Shaping a nanobody against a bacterial isomerase

The target is 5-carboxymethyl-2-hydroxymuconate isomerase from Pseudomonadota: MPHLIIEYSGNLTDFDTSGALKALNQAVAASGQVADTLDIKARAVRQDTYFVGEPGEDQTRHGFVHVTLLLLAGRTPQAKLAISQSLMEVLQTLHYPPSLRVQFSVELRDMERETYGKAFRPASA

The starting binder is a 121-residue nanobody: QVQLVESGGGLVQAGGSLRLSCAASGYLGDIRTYGWFRQAPGKEREGVAAMLTFIDFPLYADSVKGRFTISRDKGKNTVYLQMDSLKPEDTATYYCAARRRGGRGGEYQHWGQGTQVTVSS

Modelled complex:
């Protein structure tokens, strides 16, 4: 039951969040590690309040994009690393303002199977 | 070892369509992205569209979304840019580019010679 969360610095004003969400979801789907790709739910959260580095660092020159992927536990370290590398490659191919040094990070976290709840409500025809 | 040859440029009236082709040859096995870029006189080169081959997924610049479509034919090693609803602002030299695995910061290592697209009003 993958949950994908993009957190990005608010100075990425032209960041294509829709394109990023679609490309990252496709990378998770293409990994072969998700049985039902409709379970992949992604969201993007703009960080309007942030700080990079030590006090005194010129905040107008730095941006960041951090991706967290939450997966049910049980995949091998090799499978998780492959997903992490694919997500990182997506982030590096997106467009960013040329005046910014942008830092990218990807973090995978296992969720507990025994406490994960899931249900659905069918749509009305 | 990678050659990229663009074709399909030309003169078209505003609202018209063109389809650009980029024929790729040489050692292609580790190409991770194909990109279309454009450069108008006196302006910096800008990205227009990309095909992330490792996940088979297209990306577009905001200025062309809904009007341009990138696609590829793996059998012919060819990447296409379908350009619809063309505007005079789309006038530029269009370049095909390729990025290999191991490239840093989205840098493209292989470039074609470019094809001219001119959109008259």
């Amino acid at each position: 039951m993958p949950h994908l969360i993009i957190e990005y610095s608010g100075n990425l004003t032209d960041f294509d969040t829709s394109g990023a969400l679609k490309a990252l979801n496709q990378a998770v789907a293409a990994s072969g590690q998700v049985a039902d790709t409709l379970d992949i739910k992604a969201r993007a959260v703009r960080q309007d309040t942030y700080f990079v580095g030590e006090p005194g660092e010129d905040q107008t020159r730095h941006g960041f994009v951090h991706v967290t992927l939450l997966l049910l536990a049980g995949r091998t370290p090799q499978a998780k690393l492959a997903i992490s590398q694919s997500l990182m490659e997506v982030l590096q191919t997106l467009h960013y303002p040329p005046s910014l040094r942008v830092q990218f990070s990807v973090e995978l976290r296992d969720m507990e199977r025994e406490t994960y709840g899931k249900a659905f409500r069918p749509a009305s025809a | 070892q990678v050659q990229l040859v663009e074709s399909g440029g030309g003169l078209v009236q505003a609202g018209g369509s063109l389809r650009l082709s980029c024929a790729a040859s040489g050692y292609l096995g580790d190409i991770r992205t194909y990109g279309w870029f454009r450069q108008a006189p006196g302006k910096e080169r800008e990205g227009v569209a990309a095909m992330l081959t490792f996940i088979d997924f297209p990306l577009y610049a905001d200025s062309v979304k809904g009007r341009f479509t990138i696609s590829r034919d793996k059998g012919k090693n060819t990447v296409y840019l379908q350009m619809d609803s063309l505007k005079p602002e789309d006038t530029a030299t269009y370049y095909c580019a390729a990025r290999r695995r191991g490239g840093r910061g989205g840098e493209y290592q292989h470039w074609g010679q470019g094809t001219q697209v001119t959109v008259s009003s």

The site spans two target helices, one carrying Gly19 to Ala30 and the other Gln85 to Thr93, plus nearby loops. The binder's Leu52, Phe54, Ile55, Phe57 and Leu59, all in CDR2, lie across these helices. Its Arg32 forms a salt bridge with target Glu89, and its Lys65 forms another with target Asp16. Numbering runs sequentially along each chain, without an antibody scheme. Every structure and effect on binding here comes from computation, not experiment.

The first step, G106N, leaves an equally good predicted binder. In CDR3, Gly106 only grazes target Gln92. Asparagine extends toward Thr93 and Leu94 too, but just as faintly, and the starting design stays.

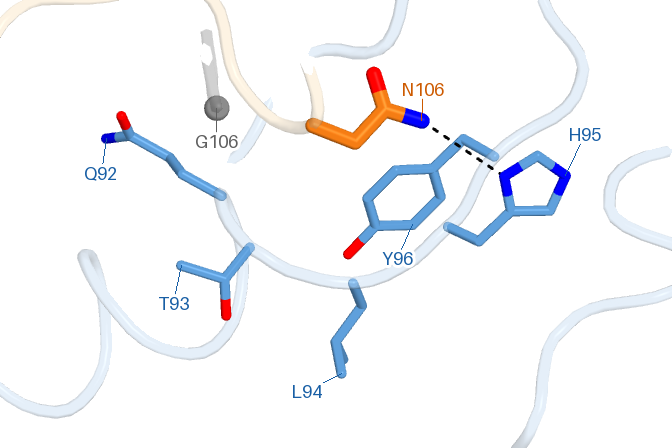
G106N near target Gln92, Thr93 and Leu94, with the old side chain gray, the new one orange and target residues blue. Here and below, any dashes link polar atoms that lie close in one sampled model; the description keeps to bonds found in a majority of the models.

After L52K+I55N, modelled binding moves sharply downward. Binder Leu52 rests on target Val90, and Ile55 on Gln26 and Ala27. With a charged and a polar side chain in their place, the binder has no reliable placement. Lost hydrophobic contact is a likely cause, though either swap could be responsible.

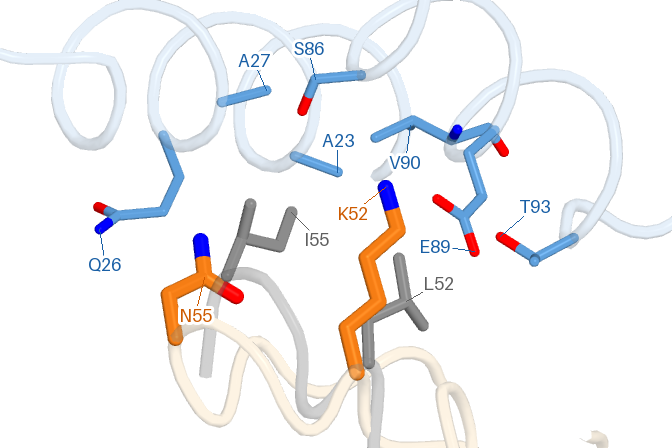
L52K+I55N overlaid on the earlier pose, near target Gln26, Ala27 and Val90.

With F54G+G105S in place, predicted binding is weaker than for the best design so far. The binder gives up the ring that covers target Glu89 and Val90, and gains a serine where it hardly reaches Gln92. No dependable pose emerges. The missing ring is the natural suspect, but this pair cannot establish that.

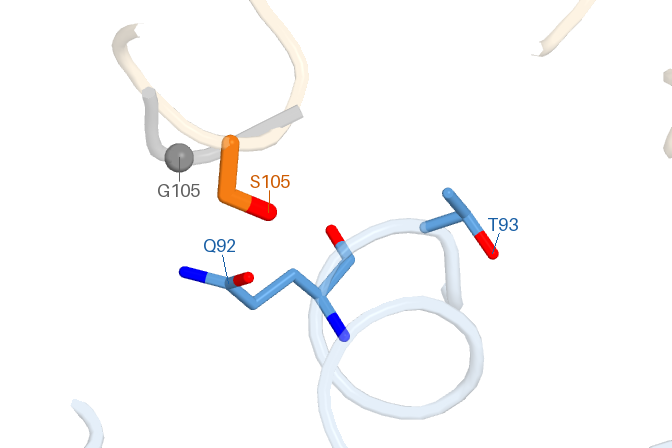
G105S overlaid on the earlier pose, beside target Gln92 and Thr93.

The modelled interface after L52N is far less stable, and the binder's position becomes uncertain. This swap stands alone, so the loss belongs to position 52. Asparagine is close to leucine in size, which suggests that its polar amide is a poor partner for the methyl groups of target Val90.

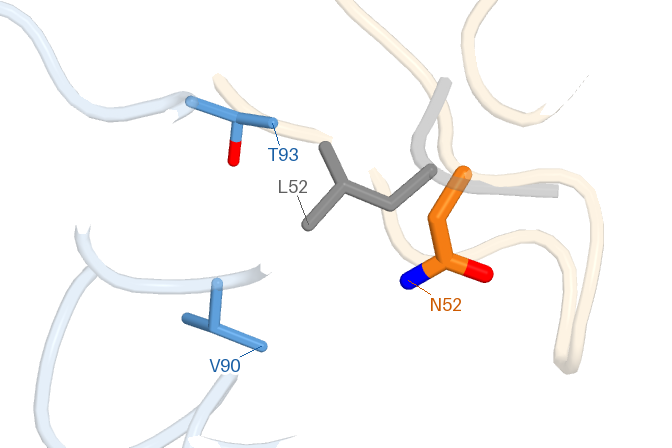
L52N overlaid on the earlier pose, beside target Val90 and Thr93.

R32L+F57Y likely leaves complex formation unaffected. Binder Leu32 still leans on target Glu89 but cannot form the salt bridge, while binder Thr33 picks up a hydrogen bond to that glutamate. Tyr57 keeps target Ala23 and Gln26 and lets go of Lys22. Gains and losses may cancel, and the starting design remains the reference.

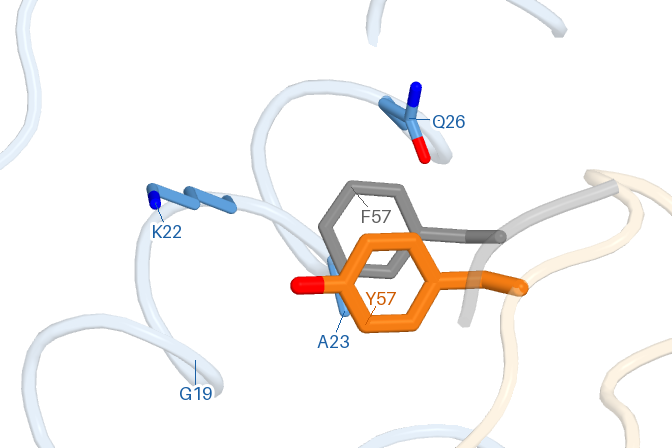
F57Y beside target Lys22, Ala23 and Gln26.

G105T+G106L yields a much stronger predicted binder. Thr105 stays at the fringe of target Gln92, but Leu106 settles against that residue and hydrogen-bonds to it through the backbone. Elsewhere, binder Ile55 gains a backbone hydrogen bond to Gln26, Leu59 reaches Thr93, and Ala61 meets His95. Binder Asp62 also escapes the like charge of target Asp16. Replacing flexible glycines may steady CDR3, though neither swap can be credited alone. This becomes the best design so far.

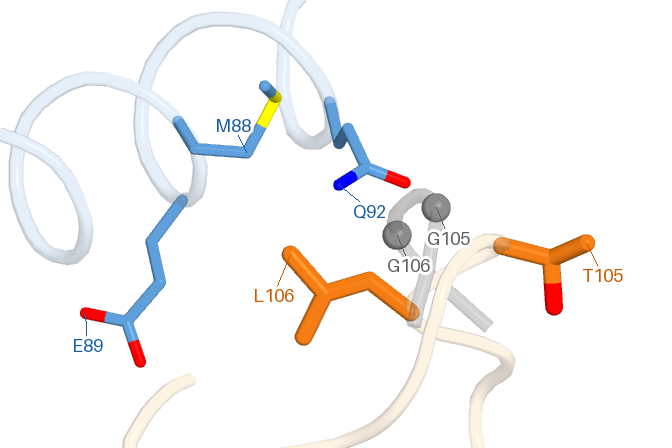
G105T+G106L near target Met88, Glu89 and Gln92, with the old binder overlaid on the new pose.

F57W+R104H moves computed binding downward. Binder Trp57 covers the same target Lys22, Ala23 and Gln26 as phenylalanine, and position 104 remains marginal at Gln92. However, binder Ile55 loses its hydrogen bond to Gln26 and shifts from Ala23 to Ala27. The bulkier ring may be nudging its neighbors, and the pair is dropped.

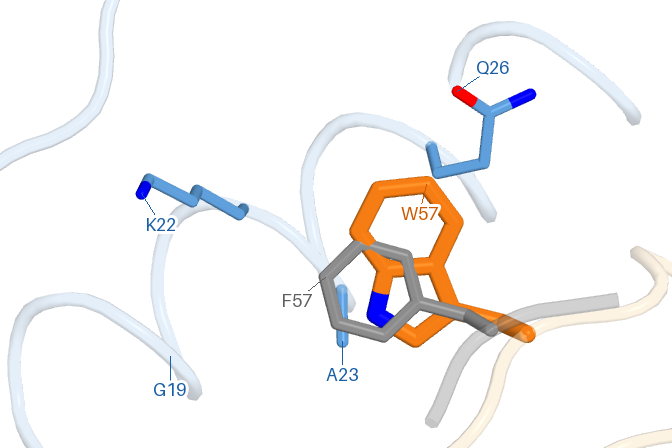
F57W against target Gly19, Lys22, Ala23 and Gln26.

With F54H, predicted binding is far weaker than for the best design so far. Binder Phe54 now lies on target Ser86 and Glu89, and with histidine no convincing pose is found. A smaller, more polar ring apparently cannot stand in, even beside polar target residues.

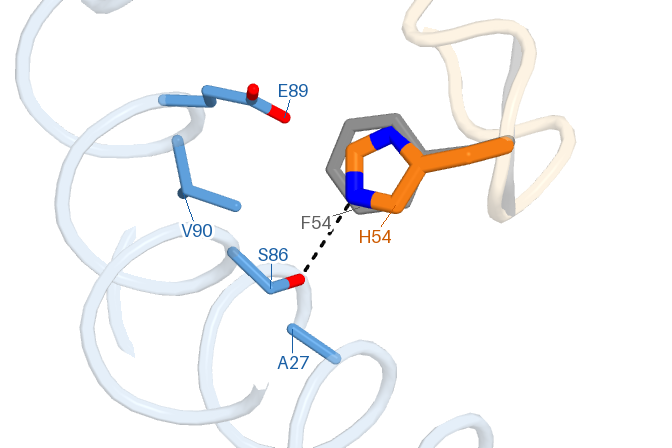
F54H near target Ser86, Glu89 and Val90.

The interface after L59I is plausibly more stable. Binder Ile59 keeps target Thr93 and Leu94 while giving up Gly19, and binder Arg32 gains a hydrogen bond to Ser86. The side chain stays hydrophobic but branches closer to the backbone, which may seat the binder better at the end of the helix. The swap is carried forward.

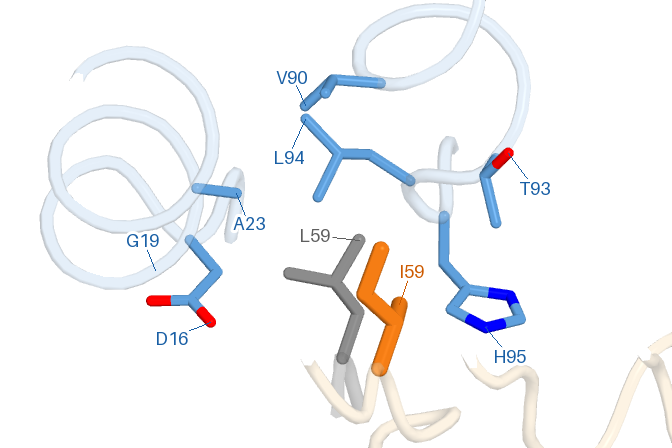
L59I among target Gly19, Thr93 and Leu94.

R32K+F57W likely disfavors complex formation, and by a wide margin. Lysine keeps the positive charge but loses arginine's salt bridge to target Glu89 and hydrogen bond to Ser86, although binder Thr33 and Arg99 now engage Glu89. Trp57 again adds no new partner, and binder Ile55 again loses Ala23. Since the earlier pair containing R32L was tolerated, the missing salt bridge is probably not the whole explanation.

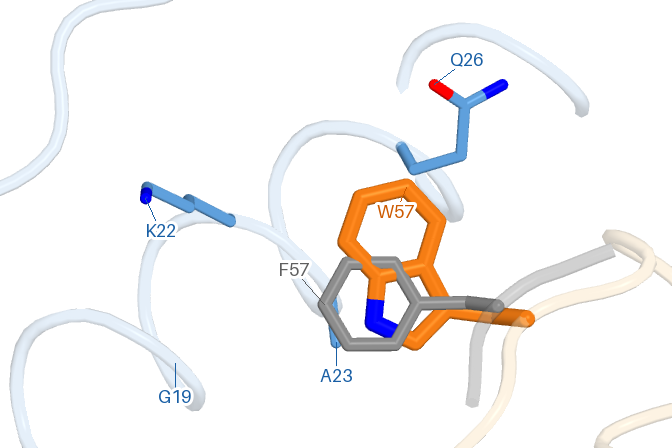
F57W beside target Lys22, Ala23 and Gln26.

F54I leaves a far weaker predicted binder, with no settled pose. Isoleucine is hydrophobic, so greasiness alone is not enough at this binder position. Taken with histidine, it suggests that the surface at target Ser86 and Glu89 suits a broad, flat, nonpolar ring.

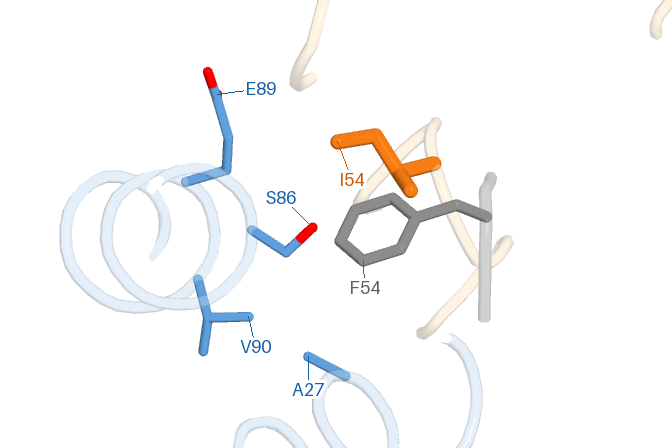
F54I near target Ser86, Glu89 and Val90.

After A50T, modelled binding goes down. Binder Ala50 scarcely reaches target Thr93, and threonine closes the gap, but binder Arg99 loses its hydrogen bond to that same residue. The added bulk seems to displace a more useful interaction, so alanine stays.

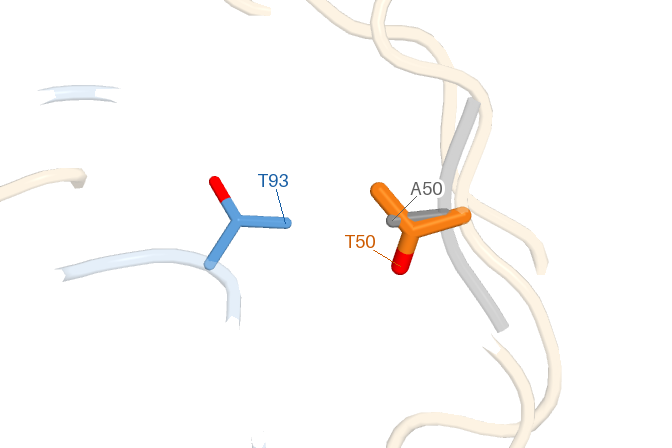
A50T next to target Thr93.

With G102L+L106G, predicted binding is stronger than for the best design so far. Where Gly102 only brushed target Glu89, leucine lies across Met88, Glu89 and Gln92, whose side chains all offer nonpolar carbon. Position 106 returns to glycine yet keeps its backbone hydrogen bond to Gln92, so that bond does not need leucine here. Binder Thr33 gains a hydrogen bond and Arg99 a salt bridge to Glu89, while Arg101 loses its bond to target Gln85. Both swaps are kept.

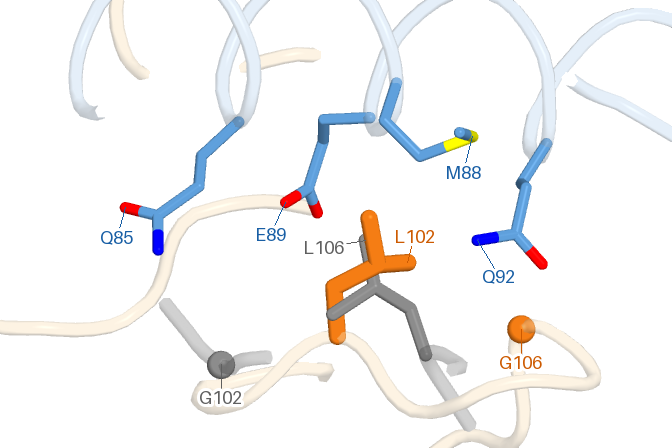
G102L+L106G along target Gln85, Met88, Glu89 and Gln92.

The computed interface after F54V+L102F is much less stable, and the binder cannot be placed with confidence. Valine removes the ring from target Ser86 and Glu89, echoing the other losses at binder position 54. That could explain the result by itself, so it says little about phenylalanine at 102.

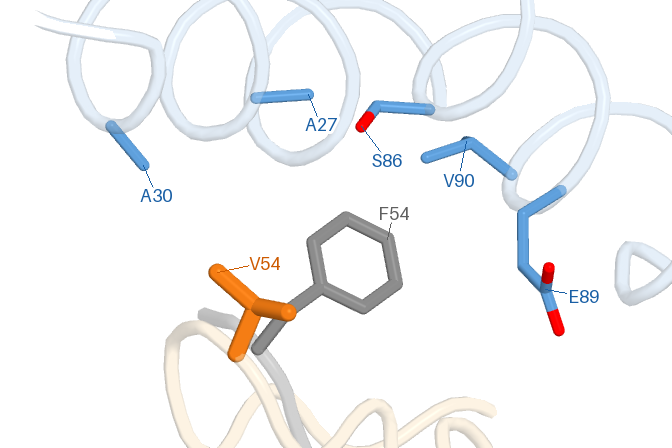
F54V overlaid on the earlier pose, near target Ser86, Glu89 and Val90.

R32Y+L52D is expected to strongly disfavor complex formation, and gives no trustworthy pose. Tyrosine removes the binder's positive charge at position 32, beside target Glu89. Aspartate puts a negative one where Leu52 covered Val90 and Thr93. Burying a carboxylate is costly, which fits the earlier polar swaps at 52, though the two effects are not separated.

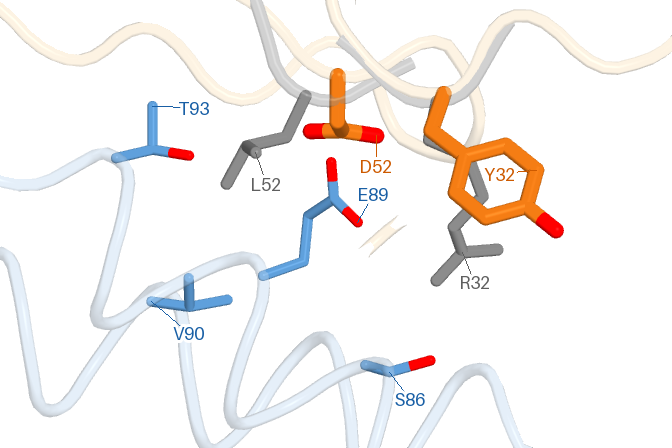
R32Y+L52D overlaid on the earlier pose, near target Ser86, Glu89, Val90 and Thr93.

L102A+T105P makes a much weaker predicted binder. Ala102 is too short to do more than skim target Met88, Glu89 and Gln92. Pro105 finds a new contact with target Phe104, but binder Thr33 and Arg99 both lose their bonds to Glu89. Lost leucine packing, a loop constrained by proline, or both could be the cause.

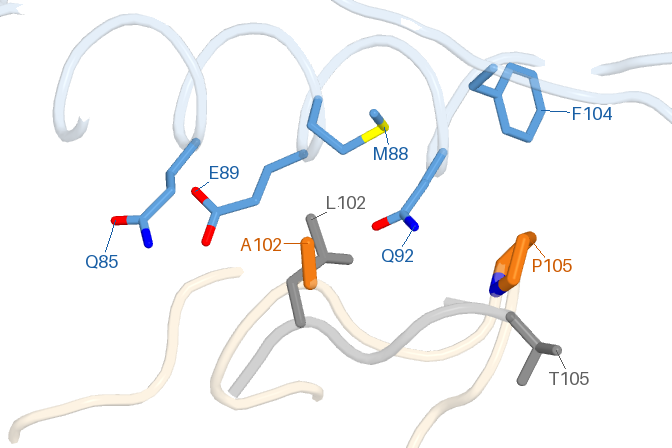
L102A+T105P near target Met88, Glu89, Gln92 and Phe104.

After L52N+L102Y, modelled binding falls steeply and the pose is unresolved. The binder trades both the leucine on target Val90 and Thr93 and the one on Met88, Glu89 and Gln92. L52N was already very damaging alone, so tyrosine at 102 cannot be judged from this step.

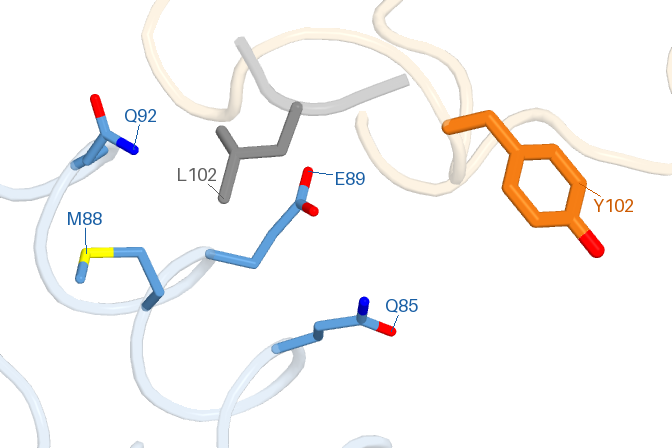
L102Y overlaid on the earlier pose, near target Met88, Glu89 and Gln92.

The best design overall carries L59I+G102L+G105T, with position 106 back at glycine. It has a confidently modelled interface and is predicted to bind far better than the start: QVQLVESGGGLVQAGGSLRLSCAASGYLGDIRTYGWFRQAPGKEREGVAAMLTFIDFPIYADSVKGRFTISRDKGKNTVYLQMDSLKPEDTATYYCAARRRLGRTGEYQHWGQGTQVTVSS

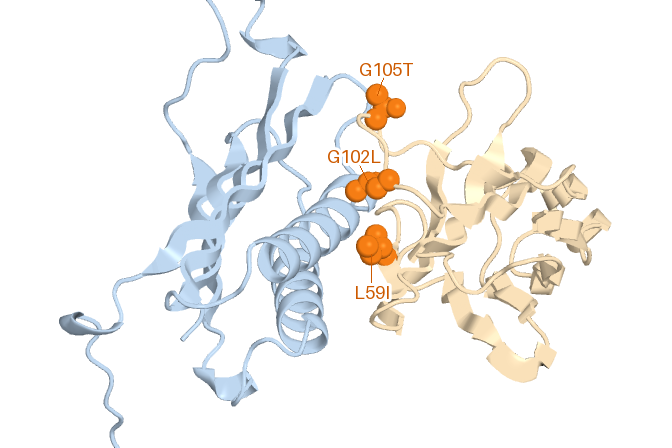
The final complex, with the target pale blue, the binder pale orange and side chains that differ from the start as orange spheres.

The predictions favor a binder that lays well-fitted hydrophobic side chains across both helices. The clearest preferences are Leu52 on target Val90 and Thr93, Phe54 on Ser86 and Glu89, and isoleucine over leucine at 59, against Thr93 and Leu94. Binder Ile55 and Phe57 cover the other helix around Ala23 and Gln26. In CDR3, Leu102 on target Met88, Glu89 and Gln92 looks useful, as does Thr105, though both arrived in paired swaps.

Polar contacts surround that core. Target Glu89 pairs with binder Arg32, Thr33 and Arg99, target Gln92 bonds to the backbone at Gly103 and Gly106, and target Asp16 pairs with framework Lys65. The predictions argue against polar or charged residues at binder position 52, any of the tested replacements for Phe54, and threonine's extra bulk at 50. They also cast doubt on tryptophan at 57, although it was only tried alongside other swaps.